The target is a carboxypeptidase regulatory-like domain-containing protein from Flavobacteriaceae: MMKKLILLLCLALVSCDFNDGSNDDDLVCTAQFVYGLVVTVKDASTGEDLEGVTITAIDGEYEETLMESGPGPVVYLGAGERPGNYTLTIQKEGFQTIVSTFINVTADVCHVVPQELSFNLQPN

Our starting binder is an antibody Fv: VH: QVQLVQSGAEVKKPGASVKVSCKASGYTLTYDFIHWVRQAPGQGLEWMGYIHSGKGYKSYHQNFKDRVTMTRDTSISTAYMELSRLRSDDTAVYYCARFSPQDGGEYGMDIWGQGTTVTVSS VL: DIVMSQSPSSLSASVGDRVTITCKSSQSLDDYFLGITNLAWYQQKPGKSPKLLIYWAYRRASGVPDRFSGSGSGTDFTLTISSLQPEDFATYYCQQSYDTITFGQGTKLEIK

Here is the predicted structure of the unmutated complex.
Amino acid sequence: MMKKLILLLCLALVSCDFNDGSNDDDLVCTAQFVYGLVVTVKDASTGEDLEGVTITAIDGEYEETLMESGPGPVVYLGAGERPGNYTLTIQKEGFQTIVSTFINVTADVCHVVPQELSFNLQPN
Amino acid sequence: QVQLVQSGAEVKKPGASVKVSCKASGYTLTYDFIHWVRQAPGQGLEWMGYIHSGKGYKSYHQNFKDRVTMTRDTSISTAYMELSRLRSDDTAVYYCARFSPQDGGEYGMDIWGQGTTVTVSS
Amino acid sequence: DIVMSQSPSSLSASVGDRVTITCKSSQSLDDYFLGITNLAWYQQKPGKSPKLLIYWAYRRASGVPDRFSGSGSGTDFTLTISSLQPEDFATYYCQQSYDTITFGQGTKLEIK
């Protein structure tokens, strides 16, 4: 069947050719950079936002430390334009460590969908 | 050593196209954005758009969206900017710049290519 | 686009002077949910690529000397060089990233 054999050669060409470059050319998005993880951390005893927290996000072999924001209210930011299935470890000297459940960061065609999270750290 | 290395100077006639390359050295294009910024002689910086190196997301400035195409080839860690229907006022230095605010990264264009001079003249 | 207006357009100063460059945006660059301000400062020397100095309005990029500082919020921003050095002769640009990317027109700093 020549159409099937041509399709095999065309499958190499067709699967690559038909989608190659057209998605790149048609894909127009906003210039905004979007964080997938937006985390606040509070002292469970006082209710106040905590500075100096180390938050490690892991997705399989990928690992990053969330960046503490400023100059506004303290927020911890990560998974910038990177979808994934993250586990967070939230640590500060003088507090009990939290390890989160899985947090799924998805993306639409343009940007990740932010996951807003809040954690309360218990003092030792 | 992380750097962006751009293709060499180009001289073009009005109506032609130019394609500038931007190769990452010392790291692999995966999660960062490559921005394109141009500077006409004696003028300030003009943002043209960006491409997400891994996913191919793009954003073009309105002034260029009808004439610019940004692409990348992740297998060779290279981004491209092609500007078509060139005019004499497209004469400028064209820069690529990395934006990668991941783990310890900075919320800005922290690494720039050396620039590619494009001259458009009859 | 968000319009970024820098002042002055140029200035001359002596080594050791304190220099201040201002930048105004046509709308607020603050993002209260993220706790950041979407403003950066760049230095560009003649014939060279721009160099990131400050991001989030105040935070120095890696390797930038302590004499460079940024401040401001909302629509009004300042880059300060506390003790001008000969190598600081350059053009300085502010840049917003709140909605698209826009640069200020630049401030040319000449050292006497």

The structures and binding outcomes we will discuss are all predictions, with no affinity measurement behind them. Numbering is sequential along each chain, and antibody residues carry the label VH or VL.

Let's look at the site. VH meets the target loop running from Cys29 to Tyr35, gathering several rings around target Phe33, and also reaches target Glu81, Arg82, Val109 and Cys110. VL lies along target Met67 to Gly72 and covers the strand residues Val38 and Leu77. Each variant is built on, and compared with, the best design so far, which we call the reference.

## Variant 1

We begin with VH Lys58→Arg + VH Asp103→Arg. The lysine shares a backbone hydrogen bond with target Cys29, while the aspartate, in CDR-H3, rests against target Glu64 and bonds to the backbone of Thr65.

Predicted affinity hardly moves, so the start remains our reference. Both arginines only graze the target, but VH Tyr57 gains a bond to the backbone of target Cys110, which may offset the losses.

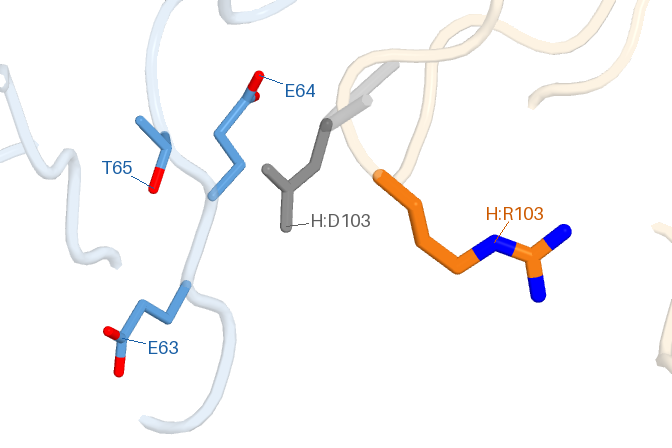
VH Asp103→Arg is shown with the old side chain in gray, the new one in orange, and target Glu63, Glu64 and Thr65 in blue. In every panel, a dashed line is a polar contact in that particular model; the description keeps to bonds found in a majority of the models.

## Variant 2

Next comes VH Phe33→Pro + VH Tyr57→Ser. The CDR-H1 phenylalanine contacts target Phe33 and Glu81, and the CDR-H2 tyrosine lies against target Val109 and Cys110.

The modelled interface improves, and this becomes the reference. Proline keeps both partners, serine makes only light contact, and VH His52 and VH Tyr107 now reach target Glu81 and Met67, respectively. Smaller side chains may let neighboring residues settle closer, though we cannot divide the credit.

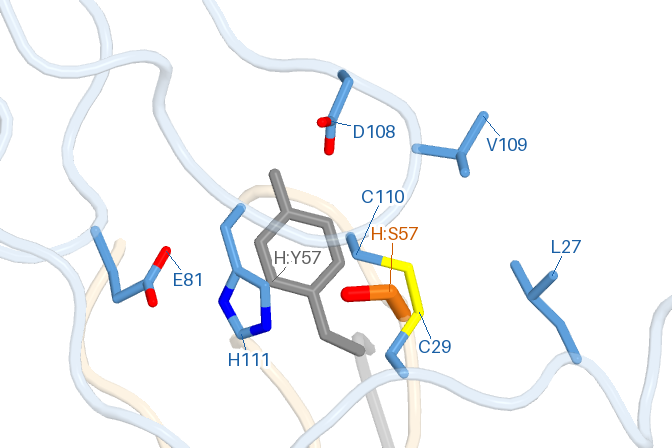
VH Tyr57→Ser is shown near target Cys29, Glu81 and Asp108 to His111.

## Variant 3

Now take VH Lys55→Arg + VH Phe99→Glu. In the reference, the lysine touches target Ala107 and the phenylalanine meets target Phe33.

The calculation has no clear preference, and we keep neither substitution. Each new residue retains its predecessor's partner, suggesting that an aromatic ring is not essential at VH 99.

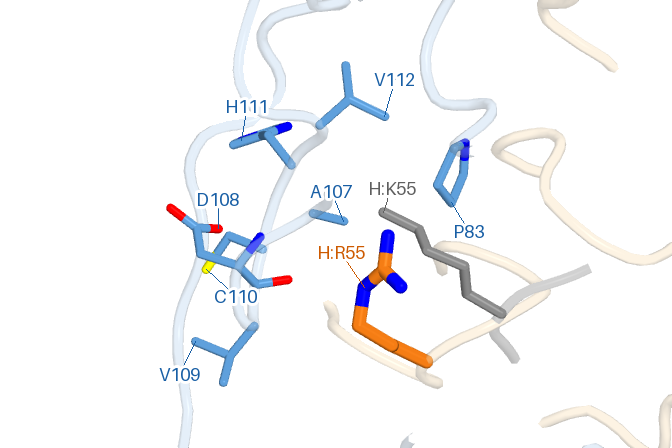
VH Lys55→Arg appears with target Pro83 and Ala107 to Val112.

## Variant 4

On the other chain, we have VL Tyr58→Ser + VL Tyr98→Gly. The first tyrosine, in CDR-L2, leans on target Pro71; the second, in CDR-L3, just brushes target Gln32.

This pair is expected to enhance affinity, and both substitutions go forward. The serine has no lasting contact, but the glycine forms backbone hydrogen bonds with target Ala31 and Gln32, while VL Asp99 and VL Ile101 pick up target Thr30 and Ala31. CDR-L3 seems to fit more closely, although either substitution could contribute.

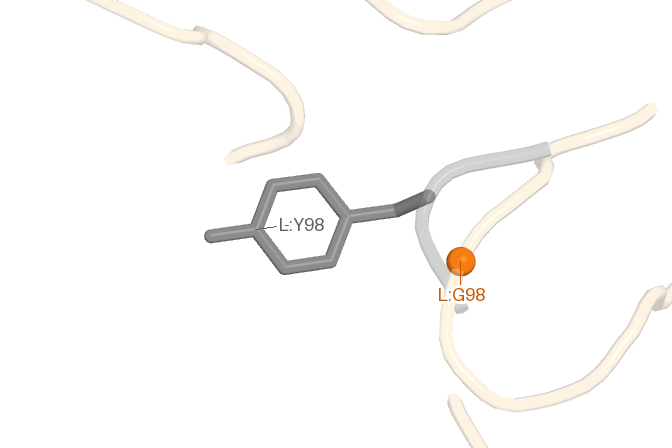
VL Tyr98→Gly is shown with no target residue near enough to be drawn.

## Variant 5

Here is a single substitution in CDR-H2, VH Lys55→Leu. The lysine sits against target Ala107.

We get a predicted gain, and leucine joins the reference. It keeps Ala107 and adds target His111, although a few contacts elsewhere disappear, including the bond between VL Gly98 and target Ala31. A compact nonpolar side chain plausibly suits a methyl group and a histidine ring better than the long, charged lysine or arginine does.

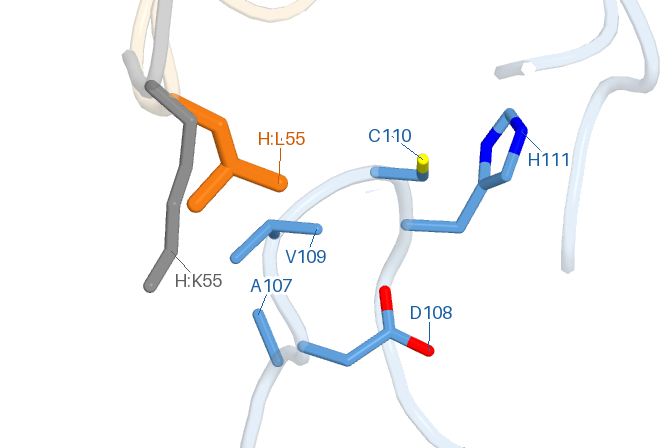
VH Lys55→Leu is shown beside the target loop from Ala107 to His111.

## Variant 6

Consider VH Ser57→Leu + VL Gly98→Ser. VH Ser57 now touches target Cys110 and hydrogen-bonds to its backbone, and the glycine has a backbone bond with target Gln32.

The predicted loss is large, so the reference stands. Leucine contacts target Val109 and Cys110, but both hydrogen bonds vanish, and VH Leu55 loses target His111. Replacing a small hydroxyl-bearing residue with a bulkier hydrocarbon may disturb CDR-H2, though the VL substitution could share the blame.

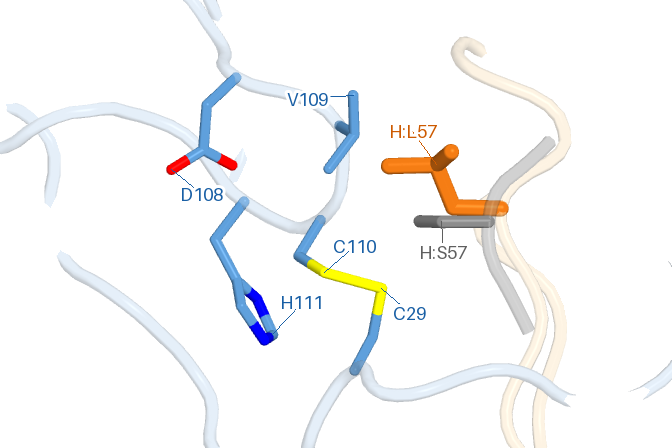
VH Ser57→Leu appears with target Cys29 and Asp108 to His111.

## Variant 7

In CDR-H3, VH Gly105→Val replaces a residue that only skims target Met67.

Expected affinity is essentially unchanged, and glycine stays. Valine makes the same glancing contact, so its extra carbons apparently find little to bury against.

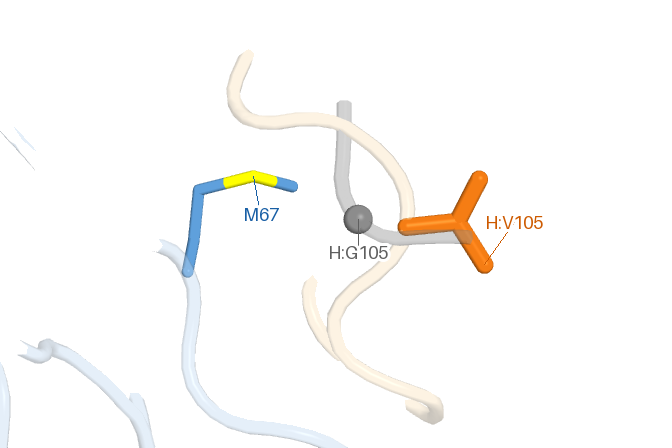
VH Gly105→Val is shown with target Met67.

## Variant 8

We turn to VL Phe33→Glu + VL Asp99→Thr. The phenylalanine lightly touches target Pro73 and Val75. The aspartate contacts target Thr30 and shares a backbone hydrogen bond with Ala31.

The two designs come out about level in the calculation, leaving the reference in place. All those contacts persist. VL 33 appears peripheral, and the bond at VL 99 uses main-chain atoms that threonine also supplies.

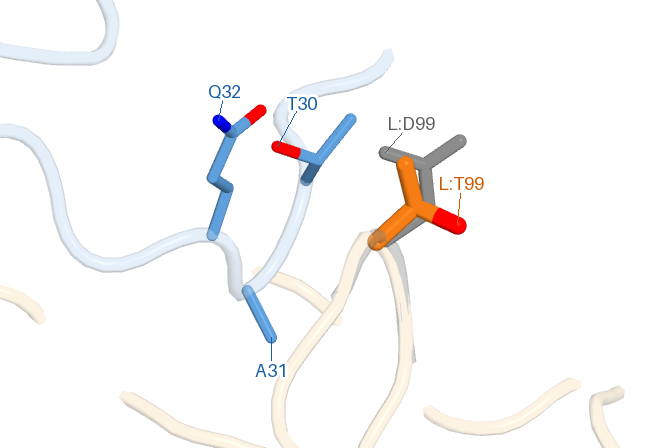
VL Asp99→Thr is shown beside target Thr30, Ala31 and Gln32.

## Variant 9

What about VH Tyr50→Trp? This CDR-H2 tyrosine hydrogen-bonds to the backbone of target Thr30 and rests on Ala31.

Neither a gain nor a loss is predicted, and we retain tyrosine. Tryptophan gives up the bond but spreads across target Thr30, Ala31 and His111. Broader packing may roughly repay the missing polar contact.

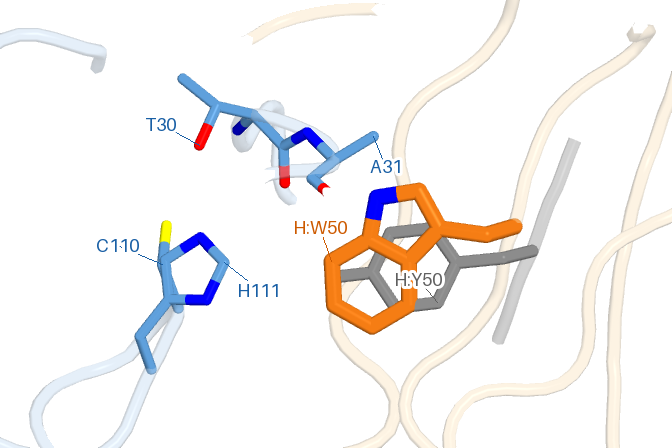
VH Tyr50→Trp appears among target Thr30, Ala31, Cys110 and His111.

## Variant 10

VL Asp99→Gln revisits the residue that touches target Thr30 and bonds, backbone to backbone, with Ala31.

The modelled complex is about as stable as before, so aspartate remains. Glutamine preserves both interactions, with small rearrangements elsewhere. As with threonine, backbone placement seems to matter more than charge.

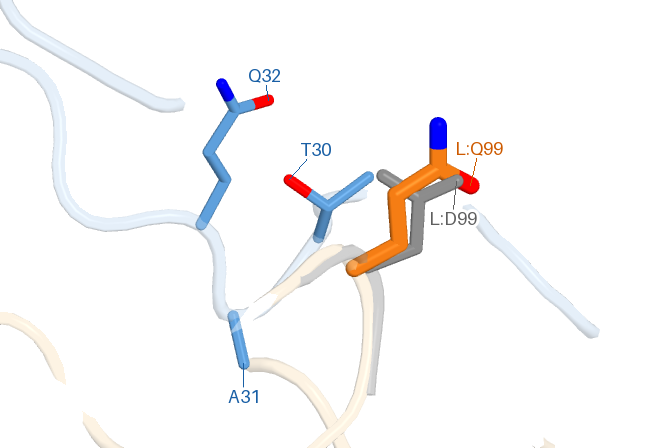
VL Asp99→Gln is shown along target Thr30 to Gln32.

## Variant 11

Now we have VL Leu34→Asp + VL Asp99→Thr. The CDR-L1 leucine nestles against target Tyr35, Val38 and Leu77, and its backbone bonds to target Ser69. VL Asp99 meets target Thr30 and Ala31.

This variant is strongly disfavored by the calculation and is set aside. VL Asp34 contacts only target Pro73, the bond between VL Gly35 and target Gly70 breaks, and threonine keeps just the Ala31 bond. Since variant 8 tolerates that threonine, the likelier cause is a charge facing a hydrophobic patch, although VL Leu34→Asp is never tested alone.

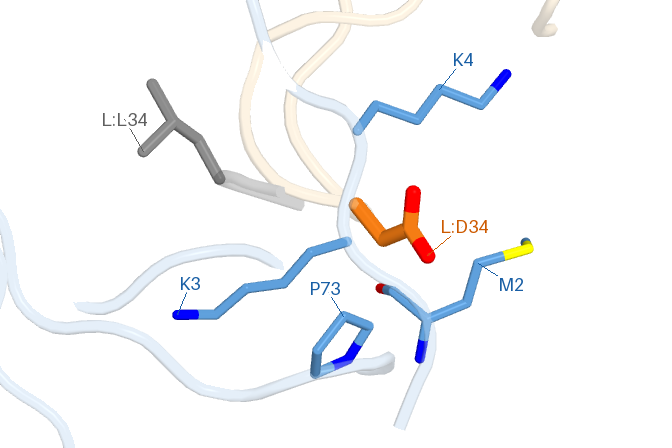
VL Leu34→Asp is shown with the old binder laid onto the new pose, near target Met2, Lys3, Lys4 and Pro73.

## Variant 12

VL Gly98→Met puts a side chain on the glycine whose backbone bonds to target Gln32.

Predicted binding holds roughly steady, and the reference is unchanged. Methionine only brushes target Ala31 and Gln32, while Ala31 loses VL Ile101 and gains VH Ser59 as a neighbor. So neither this glycine nor its bond appears indispensable.

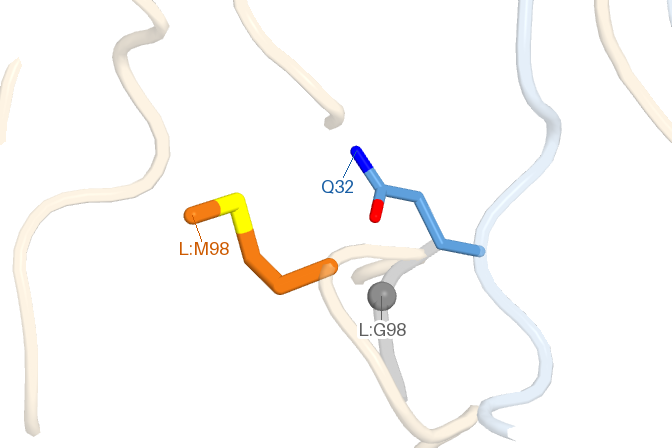
VL Gly98→Met appears next to target Gln32.

## Variant 13

Two glycines change in VL Gly35→Val + VL Gly98→Arg. They make backbone hydrogen bonds with target Gly70 and Gln32, respectively.

The pair is predicted to destabilize the complex, so both glycines stay. Valine keeps its bond and adds packing against target Gly70 and Pro73. Arginine scarcely reaches Gln32, and neighboring CDR-L3 residues lose their packing on target Thr30 and Ala31. That loosening may explain the result, but we cannot assign it to one substitution.

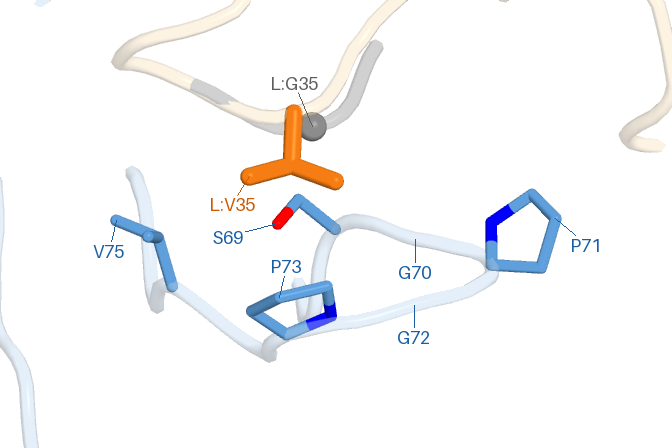
VL Gly35→Val is shown with target Ser69 to Pro73 and Val75.

## Variant 14

Next is VH Ser57→Tyr + VL Gly35→Ser. The outgoing residues bond to the backbones of target Cys110 and Gly70, respectively.

The modelled interface deteriorates, and neither is adopted. Tyrosine covers target Asp108 to Cys110 and bonds to the Asp108 backbone, while the new serine keeps the Gly70 bond and adds one to target Pro73. However, VH Leu55 leaves target Ala107 and His111. Variant 6 also loses the His111 contact, hinting that bulk at VH 57 displaces this neighbor, though both variants carry a second change.

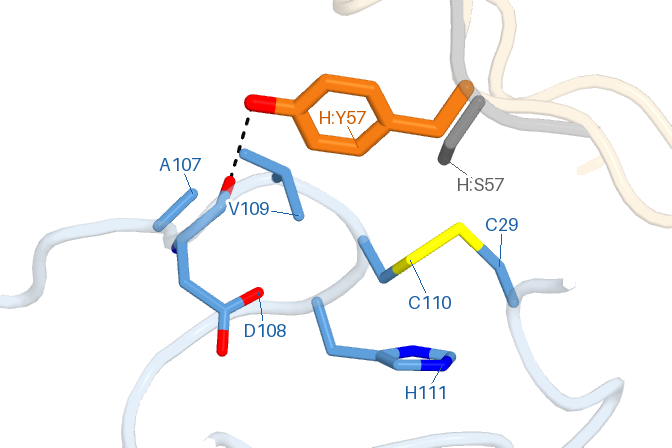
VH Ser57→Tyr appears with target Cys29 and Ala107 to His111.

## Variant 15

Take VH Pro33→Tyr + VL Arg59→Tyr. Proline lies against target Phe33 and Glu81, and the CDR-L2 arginine bonds to the backbone of target Glu68.

Together they are expected to reduce affinity sharply, and we keep the reference. Both tyrosines retain those partners and add hydrogen bonds: VH Tyr33 to target Gln32, Glu81 and His111, and VL Tyr59 to target Ser69 and Gly70. Yet VH Tyr107 loses target Phe33, and VL Ile36 loses target Tyr35. Packing on those rings may outweigh the new bonds, but the contacts do not fully explain so large a drop.

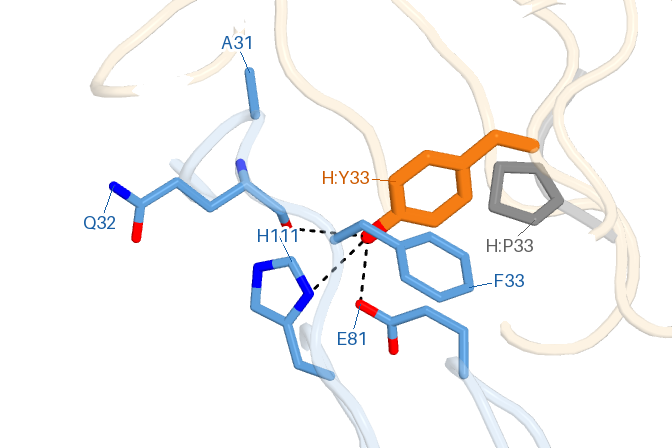
VH Pro33→Tyr is shown among target Ala31, Gln32, Phe33, Glu81 and His111.

## Variant 16

In CDR-H1, VH Tyr31→Trp enlarges a ring that rests on target Arg82.

The computed outcome is a near tie, so tyrosine stays. Tryptophan keeps Arg82 and adds target Pro83, a contact that seems to be worth little.

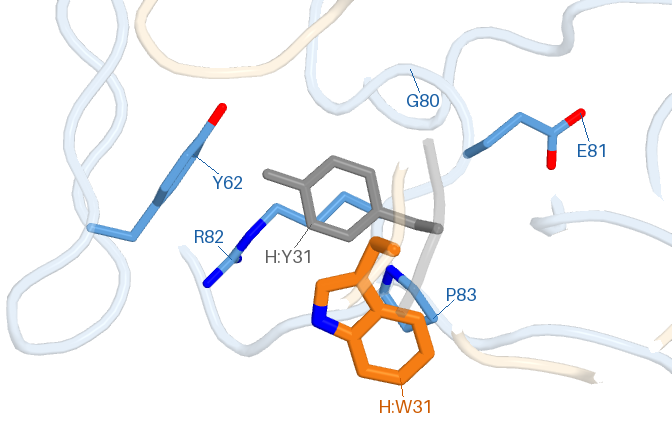
VH Tyr31→Trp is shown near target Tyr62 and Gly80 to Pro83.

## Variant 17

VH Tyr31→Asn + VL Phe33→Tyr changes that same partner of target Arg82, along with the phenylalanine that grazes target Pro73 and Val75.

No appreciable change in affinity is predicted, and neither substitution is kept. Asparagine still meets Arg82, and the new tyrosine remains at the fringe. A ring appears optional at VH 31.

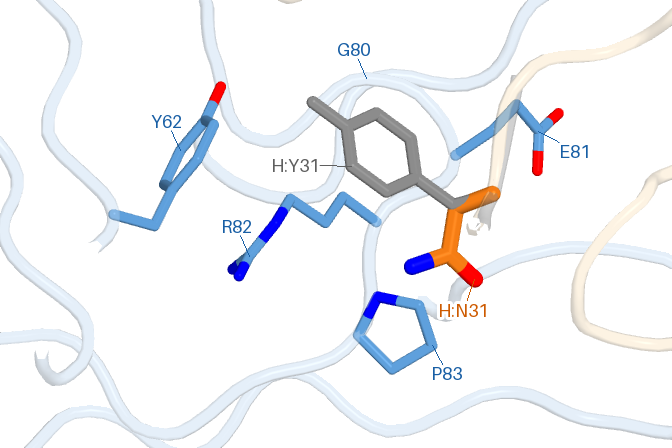
VH Tyr31→Asn appears with target Tyr62 and Gly80 to Pro83.

## The design and its lessons

The best design overall is variant 5, carrying VH Phe33→Pro + VH Lys55→Leu + VH Tyr57→Ser + VL Tyr58→Ser + VL Tyr98→Gly. Its predicted gain over the start is large, and its interface is modelled with confidence.

Here is its sequence: VH: QVQLVQSGAEVKKPGASVKVSCKASGYTLTYDPIHWVRQAPGQGLEWMGYIHSGLGSKSYHQNFKDRVTMTRDTSISTAYMELSRLRSDDTAVYYCARFSPQDGGEYGMDIWGQGTTVTVSS VL: DIVMSQSPSSLSASVGDRVTITCKSSQSLDDYFLGITNLAWYQQKPGKSPKLLIYWASRRASGVPDRFSGSGSGTDFTLTISSLQPEDFATYYCQQSGDTITFGQGTKLEIK

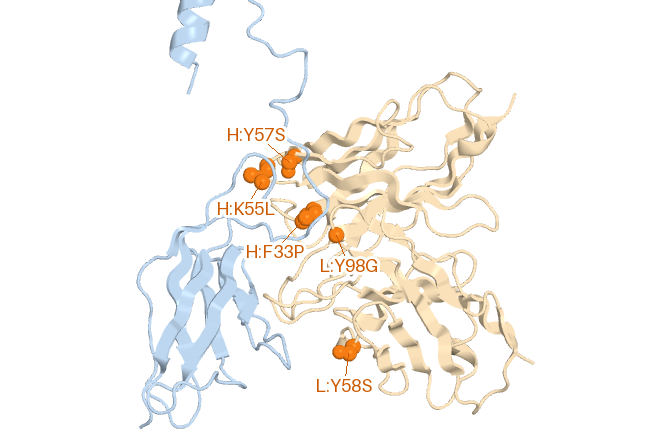
The whole complex shows the target in pale blue and the binder in pale orange, with side chains that differ from the start as orange spheres.

So what does this target want? The predictions favor nonpolar side chains at two patches: leucine at VH 55 against target Ala107 and His111, the only gain traced to a single substitution, and leucine at VL 34 against target Tyr35, Val38 and Leu77. They also favor keeping target Phe33 and Tyr35 covered, a job shared by residues including VH Pro33, VH Tyr107, VL Ile36 and VL Trp56.

Where the loops approach each other, the favored designs use small residues: proline at VH 33, a hydrogen-bonding serine at VH 57 and glycine at VL 35, although that evidence comes from paired substitutions. VL 98 accepts glycine or methionine, and VH 31, VL 33 and VL 99 tolerate quite different side chains.

The predictions argue against a negative charge at VL 34, against bulk at VH 33 or VH 57, and against adding hydrogen bonds at the expense of the packing around them.